Engineer: A loop of the target, the bacterial Holliday junction branch migration subunit RuvB, presents a phenylalanine to our nanobody. What surrounds it?

The target is MTAPLRDRFGMTYHLNFYELDDVEQIVNRSARILNIDIDDETAIEIAKRSRRTPRIANRLLKRVRDYCQVRGDGKINNDHCFNAFEMLEVDETGLDSIDRKILEIIIDKFNGGPVGLNTIAAATGEDISTIEDVYEPYLIQLGFLDRTPRAGEISLKLKVHKVENPLSSRTK

The starting nanobody is QVQLQESGGGLVQAGGSLRLSCAASGSISNFLRVGWYRQAPGKQREFVAISFAKLTLYAGSVKGRFTISRDNAKNTVYLQMNSLEPEDTAVYYCNVYIQQQEYWGQGTQVTVSA

Backbone model:
Amino acid sequence: MTAPLRDRFGMTYHLNFYELDDVEQIVNRSARILNIDIDDETAIEIAKRSRRTPRIANRLLKRVRDYCQVRGDGKINNDHCFNAFEMLEVDETGLDSIDRKILEIIIDKFNGGPVGLNTIAAATGEDISTIEDVYEPYLIQLGFLDRTPRAGEISLKLKVHKVENPLSSRTK
Amino acid sequence: QVQLQESGGGLVQAGGSLRLSCAASGSISNFLRVGWYRQAPGKQREFVAISFAKLTLYAGSVKGRFTISRDNAKNTVYLQMNSLEPEDTAVYYCNVYIQQQEYWGQGTQVTVSA
Repeated sequence: MTAPLRDRFGMTYHLNFYELDDVEQIVNRSARILNIDIDDETAIEIAKRSRRTPRIANRLLKRVRDYCQVRGDGKINNDHCFNAFEMLEVDETGLDSIDRKILEIIIDKFNGGPVGLNTIAAATGEDISTIEDVYEPYLIQLGFLDRTPRAGEISLKLKVHKVENPLSSRTK
Repeated sequence: QVQLQESGGGLVQAGGSLRLSCAASGSISNFLRVGWYRQAPGKQREFVAISFAKLTLYAGSVKGRFTISRDNAKNTVYLQMNSLEPEDTAVYYCNVYIQQQEYWGQGTQVTVSA
């Protein structure tokens, strides 16, 4: 599926998350093509932080390589790889500073939501397409966010369910 | 399946401190989202703190006073509560979210007297 087709059908076609093993294989393949010498343990650590997305994995591999070429002897070892992750502000689960900013804004400014993705984009300074394609899907997968019944609107999954269950008839 | 047991609650004077513990029956890891909620009498249960990997989130009312932490070797999550106020009086619940399922403890009472 291409992005234009997905946009035309809206929520009908969603980007699929890859399995960790598949992402690791992609990292190893890309390292071979780019003549980057990494071991299996480093490829796993990059794959873990790639939000289960091949495009992000390839970008992260290149950023780690670039860091190691500037700060070290040009070899990617585990120490330099983890230093690169610290500089890039990517944690072991693949969350970055924008993920954290999104969650904190929803908590602090919107009382956990509901809130529109356009509003989140404006509050974070990120493009709406980046919020929709990169940040929202992963935060939903991790259980931090839910989509509300209204399209383009999200809420924190951290809220406690009300005592009066909404599934009780709305005609009441 | 995850089973949770809270402890460490009690009666404390305003300005005091307590440390809550939540012992888990399963392994706790950095990929396991853990948190604390509380429910005061006559109020809805509210968010207090969440830990997931290096991410921590706090409700505005407790920022700077409460600290969530975990000890994966002991399968235990902690909530350090400092500078307690009477409005912190509530039953505190440990919560775990994993693989789209939530697990709750039984709760521990915290009472802060003036």

Analyst: That is the target's Phe144, with hydrophobic Leu103 and Ile107 and charged Glu86, Glu92, Lys157 and Lys159 also in the site. Numbering is sequential along each chain, not an antibody scheme. Every structure and effect here is a computational prediction about the interface, not a measurement. Substitutions are always in the binder, and each design is compared with the reference, the best so far.

Engineer: What about tyrosine 97 to phenylalanine and glutamate 102 to aspartate, in CDR3?

Analyst: The pair is predicted to be helpful and becomes the reference. The binding position shifts, and Phe97 adds the target's Leu142 to its contacts with Gly143 and Lys157. Asp102 forms a salt bridge with Lys157, which glutamate only grazed. Either change could be responsible.

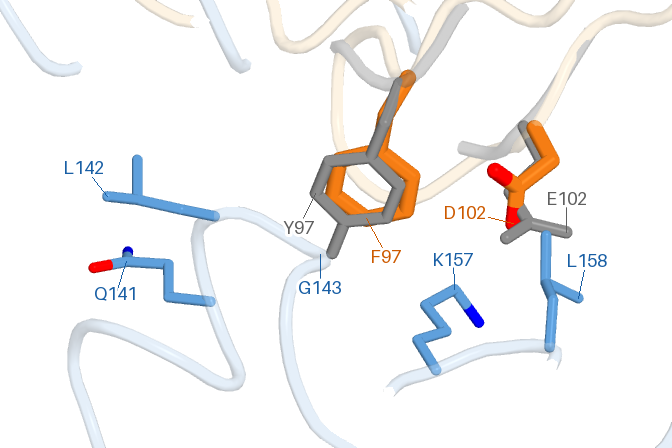
Tyrosine 97 to phenylalanine and glutamate 102 to aspartate near target Leu142 and Lys157, with old side chains gray, new ones orange and target residues blue. Throughout, dashed lines are the polar contacts of just the one model drawn; the description keeps to bonds found in a majority of the models.

Engineer: Next, arginine 33 to glutamine in CDR1, with phenylalanine 52 to methionine and lysine 54 to arginine in CDR2?

Analyst: These are predicted to be helpful too, and all carry forward. Gln33 keeps arginine's hydrogen bond to the target's Gly143 backbone and adds others to the Leu142 backbone and Lys159; a neutral amide plausibly suits that lysine better. Met52 retains the target's Thr93, Leu142 and Phe144 but loses Leu95. Arg54 pairs with Glu86, where the reference's lysine had no stable partner.

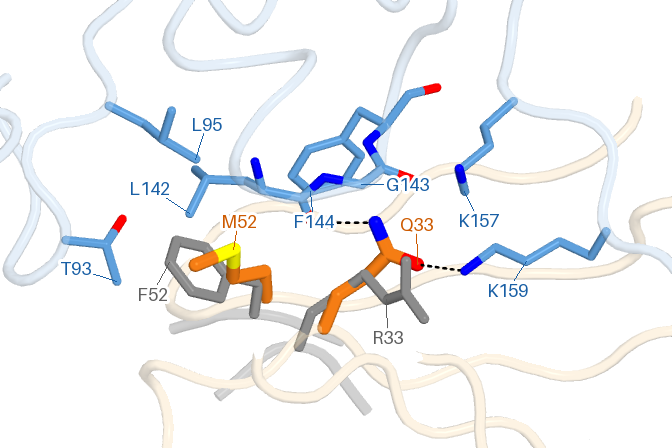
Arginine 33 to glutamine and phenylalanine 52 to methionine, with target Leu142, Gly143, Phe144 and Lys159.

Engineer: And phenylalanine 31 to tyrosine in CDR1, glutamine 33 to asparagine and methionine 52 to histidine?

Analyst: The set is predicted to be harmless but no better, so the reference stays. Tyr31 still lies against the target's Glu92 and Thr93. The shorter Asn33 loses the bonds to Gly143 and Lys159, while His52 gains one to Thr93, perhaps compensating.

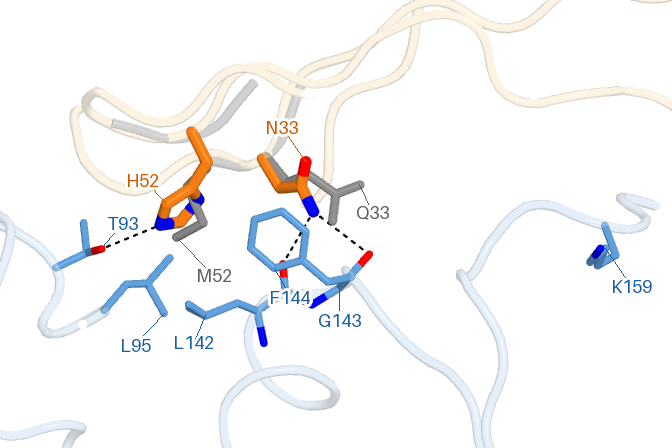
Methionine 52 to histidine and glutamine 33 to asparagine, with target Thr93, Leu142 and Lys159.

Engineer: What of alanine 53 to arginine in CDR2, with glutamine 101 to tyrosine and aspartate 102 to glutamine in CDR3?

Analyst: They are predicted to be very harmful, leaving no reliable model of the complex. In the reference, Ala53 sits against the target's Glu92, Gln101 has no partner, and Asp102 now pairs with Lys159. Crowding or the lost charge could matter.

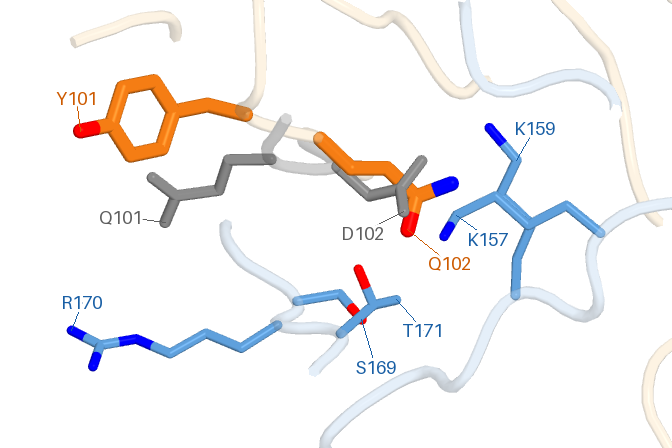
Aspartate 102 to glutamine and glutamine 101 to tyrosine, overlaid on the earlier pose near target Lys157 and Lys159.

Engineer: Suppose we take isoleucine 50 to asparagine and leucine 57 to glutamine in CDR2, plus tyrosine 103 to arginine in CDR3?

Analyst: That is predicted to be severely harmful, and the binder docks differently. Ile50 and Leu57 both covered the target's Phe144, with Leu57 also reaching Leu103 and Ile107. Asn50 finds no partner, and Gln57 moves to Val160. Amides probably suit that greasy patch poorly. Binder position 103 makes no lasting contact either way.

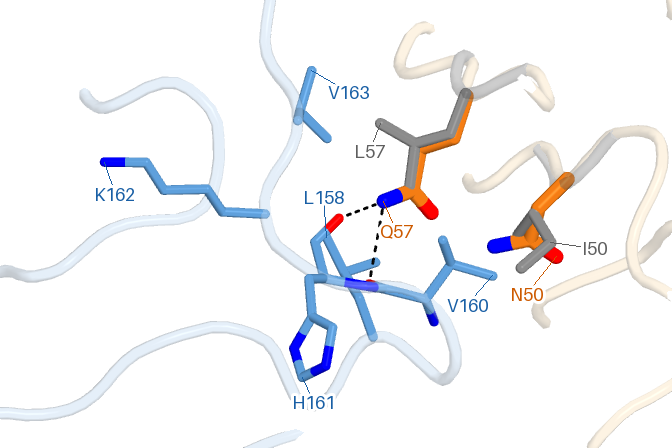
Leucine 57 to glutamine and isoleucine 50 to asparagine, with the old binder overlaid on the new pose near target Val160.

Engineer: How about arginine 54 to leucine, with asparagine 95 to alanine and phenylalanine 97 to tyrosine in CDR3?

Analyst: The combination is predicted to be very harmful. Leu54 cannot form the salt bridge to the target's Glu86, and Ala95 loses the hydrogen bond to Lys159. Tyr97 keeps phenylalanine's contacts, so the lost polar links are the likelier cause.

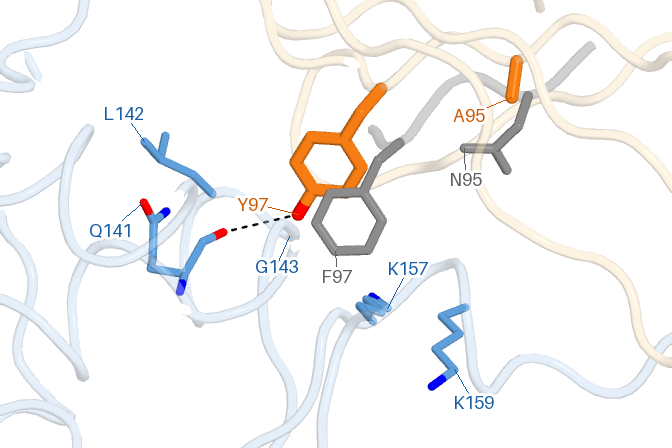
Phenylalanine 97 to tyrosine and asparagine 95 to alanine, with target Leu142, Gly143 and Lys159.

Engineer: Phenylalanine 31 to alanine, alanine 53 to serine and aspartate 102 to lysine?

Analyst: These are predicted to be strongly harmful, with no trustworthy placement of the binder. Ala31 removes the ring that rested on the target's Lys48, Glu92 and Thr93, and Ser53 adds a hydroxyl beside Glu92. Lys102 may be repelled by Lys159, which aspartate attracted.

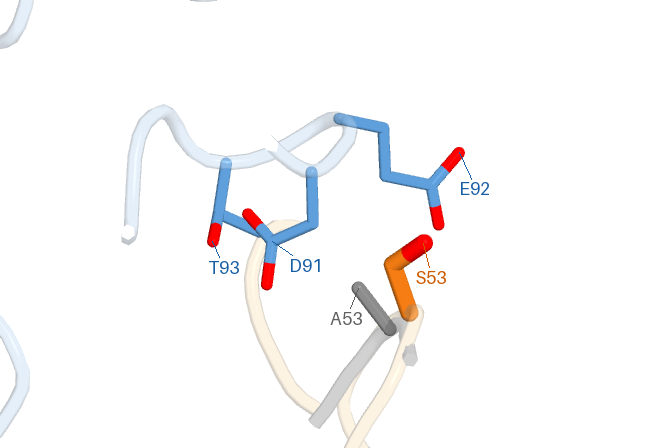
Alanine 53 to serine, with target Asp91, Glu92 and Thr93.

Engineer: What about glutamine 33 to aspartate, with glutamine 100 to asparagine in CDR3?

Analyst: The pair is predicted to be very harmful, and no dependable complex emerges. Both glutamines hydrogen-bonded to target backbone, Gln33 at Leu142 and Gly143, and Gln100 at Gln141. Aspartate cannot donate to backbone carbonyls as an amide can, and Asn100 may fall short.

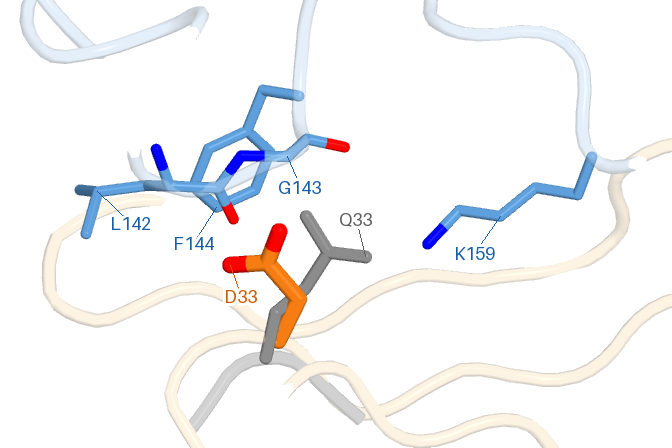
Glutamine 33 to aspartate, overlaid on the earlier pose near target Leu142, Gly143 and Lys159.

Engineer: Then phenylalanine 31 to leucine, with arginine 54 to glutamine and leucine 55 to alanine in CDR2?

Analyst: Together they are predicted to be highly harmful. Leu31 keeps only the target's Glu92, Gln54 loses the Glu86 salt bridge, and Ala55 no longer reaches Arg100 or Phe144. All three give up contacts, so none can be singled out.

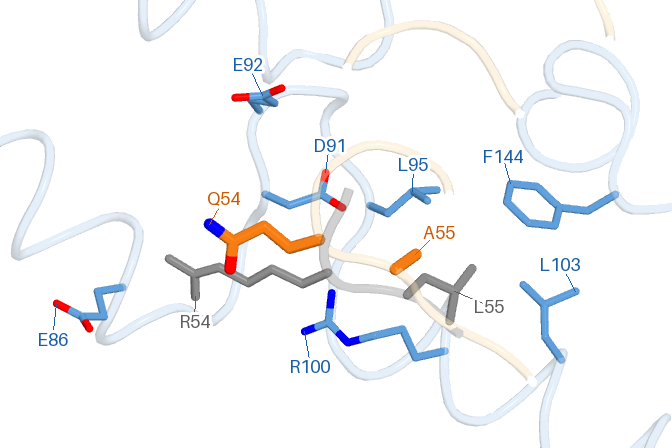
Leucine 55 to alanine and arginine 54 to glutamine, with target Glu86, Arg100 and Phe144.

Engineer: And serine 29 to aspartate, leucine 32 to proline and valine 34 to isoleucine, all in CDR1?

Analyst: This design is predicted to be helpful and becomes the reference. None of these positions contacts the target steadily, before or after, so the effect seems indirect, perhaps through loop shape. The binder shifts, and Arg54 gains a salt bridge to the target's Glu92 and Asp102 one to Lys157, although Asn30 loses its bond to Glu92.

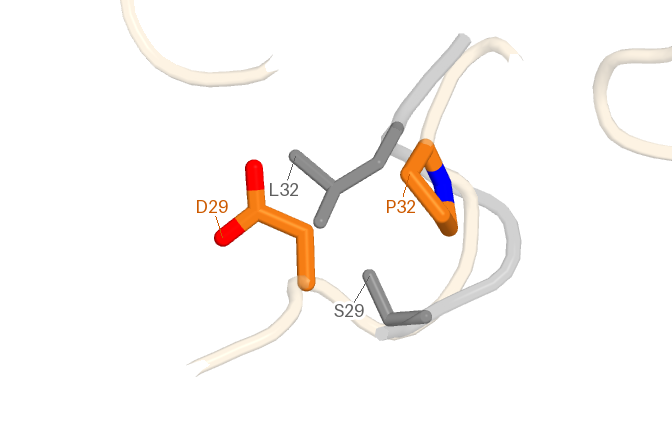
Serine 29 to aspartate and leucine 32 to proline, with no target residue close enough to draw.

Engineer: What follows from leucine 57 to alanine and phenylalanine 97 to tyrosine?

Analyst: They are predicted to be very harmful. Ala57 keeps the target's Ile107 but loses Leu103 and Phe144, while Tyr97 trades Leu142 for Lys157. The binder shifts and Phe31 loses its contacts, suggesting that leucine's bulk may help seat it.

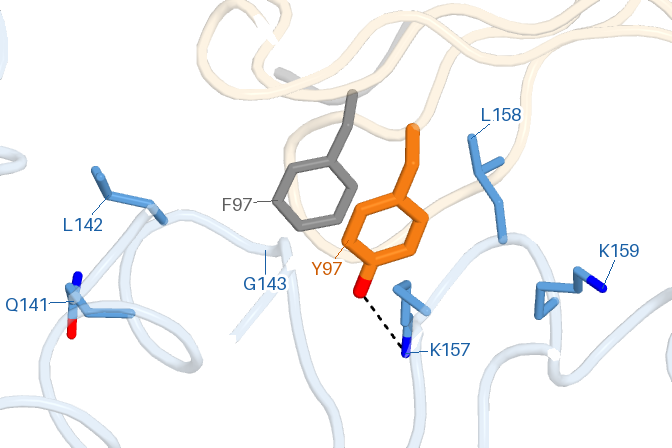
Phenylalanine 97 to tyrosine, with target Leu142, Gly143 and Lys157.

Engineer: Leucine 55 to glutamate, glutamine 101 to tyrosine and aspartate 102 to glutamate?

Analyst: The trio is predicted to be severely harmful, with no credible docking. Leu55 lay against the target's Leu95, Arg100 and Phe144, where burying a charge is probably costly despite the arginine. Glu102 keeps its charge but may fit the two target lysines differently.

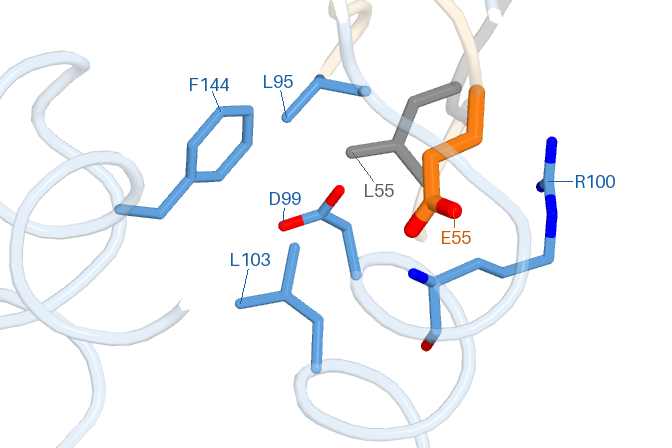
Leucine 55 to glutamate, overlaid on the earlier pose near target Leu95, Arg100 and Phe144.

Engineer: How do alanine 53 to leucine and phenylalanine 97 to alanine fare?

Analyst: They are predicted to be very harmful, and the binding arrangement changes. Ala53 only brushed the target's Asp91 to Thr93, whereas Leu53 lands on Leu95 and Phe144. Ala97 loses the ring's contacts with Leu142 and Gly143. Either might displace the binder.

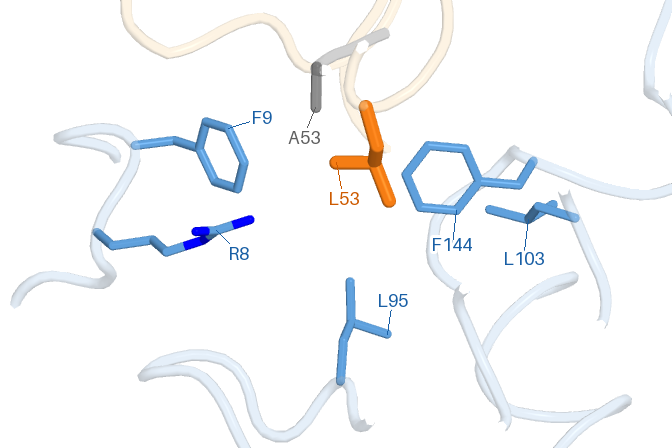
Alanine 53 to leucine, with the old binder overlaid on the new pose near target Leu95 and Phe144.

Engineer: What about methionine 52 to phenylalanine and threonine 56 to glutamate in CDR2, with phenylalanine 97 to tyrosine?

Analyst: These are predicted to be harmful, though not drastically. Phe52 adds the target's Leu95, Glu56 loses a faint touch on Arg100, and Tyr97 keeps the same partners. Those contacts explain little, but neighboring binder residues suffer: Ile50 leaves Phe144, and Arg54 loses its backbone bond to Arg100.

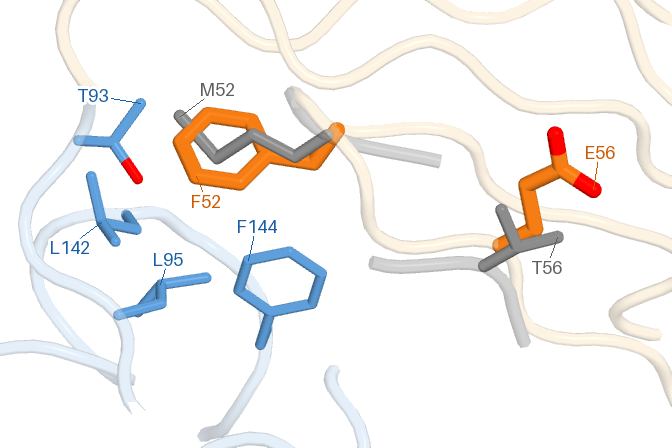
Methionine 52 to phenylalanine and threonine 56 to glutamate, with target Thr93, Leu95, Leu142 and Phe144.

Engineer: And phenylalanine 31 to leucine, asparagine 95 to leucine and aspartate 102 to valine?

Analyst: That set is predicted to be strongly harmful. Leu31 loses the target's Glu92 and Thr93. Binder positions 95 and 102 can no longer bond to Lys159, and the Lys157 salt bridge goes too, as do Gln33's hydrogen bonds. The target's lysines apparently need polar partners.

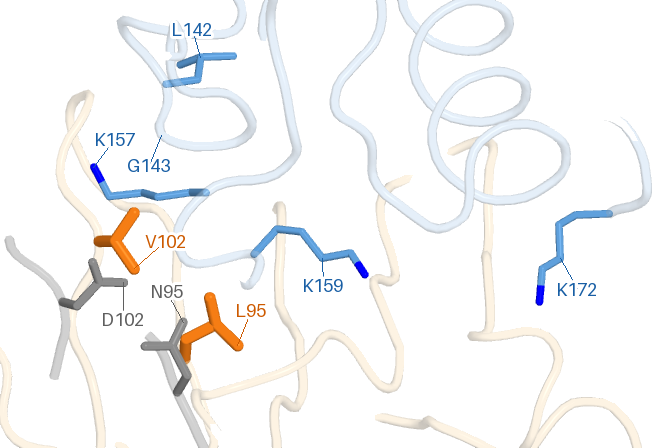
Aspartate 102 to valine and asparagine 95 to leucine, with target Lys157 and Lys159.

Engineer: Threonine 56 to valine and glutamine 100 to histidine?

Analyst: The pair is predicted to be harmless, with no gain, so the reference stands. Thr56 had little contact to lose. His100 hydrogen-bonds to and rests against the target's Gln141, plausibly replacing glutamine's backbone bond.

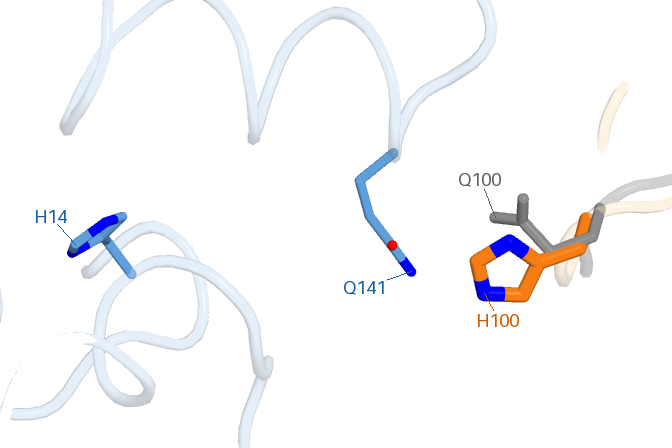
Glutamine 100 to histidine, with target His14 and Gln141.

Engineer: What of arginine 54 to phenylalanine, leucine 57 to methionine and phenylalanine 97 to tyrosine?

Analyst: They are predicted to be very harmful, yielding no reliable complex. Phe54 cannot replace the salt bridges to the target's Glu86 and Glu92, a likely cost, though changes to the packing of Leu57 and Phe97 may contribute.

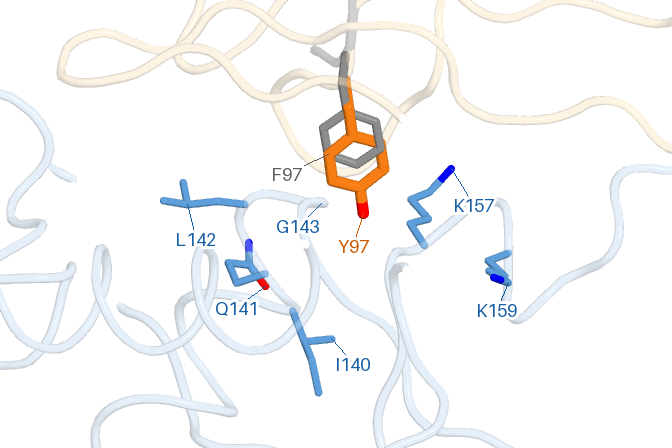
Phenylalanine 97 to tyrosine, with target Leu142 and Gly143.

Engineer: Which design is best overall?

Analyst: The one with Asp29, Pro32, Gln33, Ile34, Met52, Arg54, Phe97 and Asp102. It is predicted to be far better than the start, with a confidently modelled interface.

Its sequence is QVQLQESGGGLVQAGGSLRLSCAASGSIDNFPQIGWYRQAPGKQREFVAISMARLTLYAGSVKGRFTISRDNAKNTVYLQMNSLEPEDTAVYYCNVFIQQQDYWGQGTQVTVSA

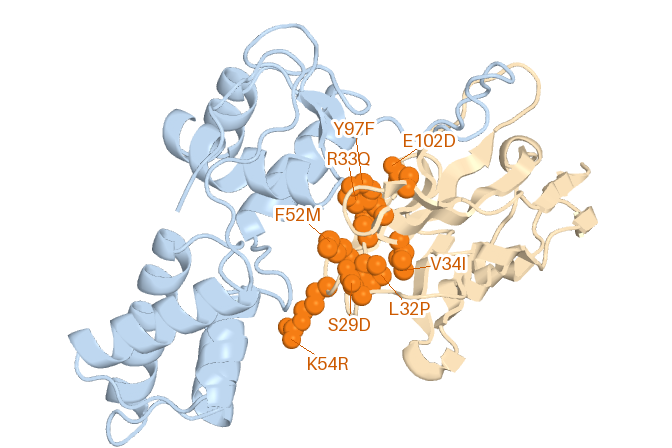
The final complex, with the target pale blue, the binder pale orange and side chains that differ from the start as orange spheres.

Engineer: So what does this target want?

Analyst: The predictions favor hydrophobic side chains at binder positions 50, 55 and 57 around the target's Phe144, methionine or perhaps histidine at 52, and rings at 31 and 97. They favor polar partners around that core: binder Arg54 for the target's Glu86 and Glu92, an amide at 33 and glutamine or histidine at 100 for the Gln141 to Gly143 stretch, and Asn95 and Asp102 for the lysines.

They disfavor shrinking the core leucines, putting amides or charges at 50, 55 or 57, enlarging Ala53, and removing the charges at 54 and 102. Every return to Tyr97 also fares worse. Since substitutions always come in groups, each preference remains an inference.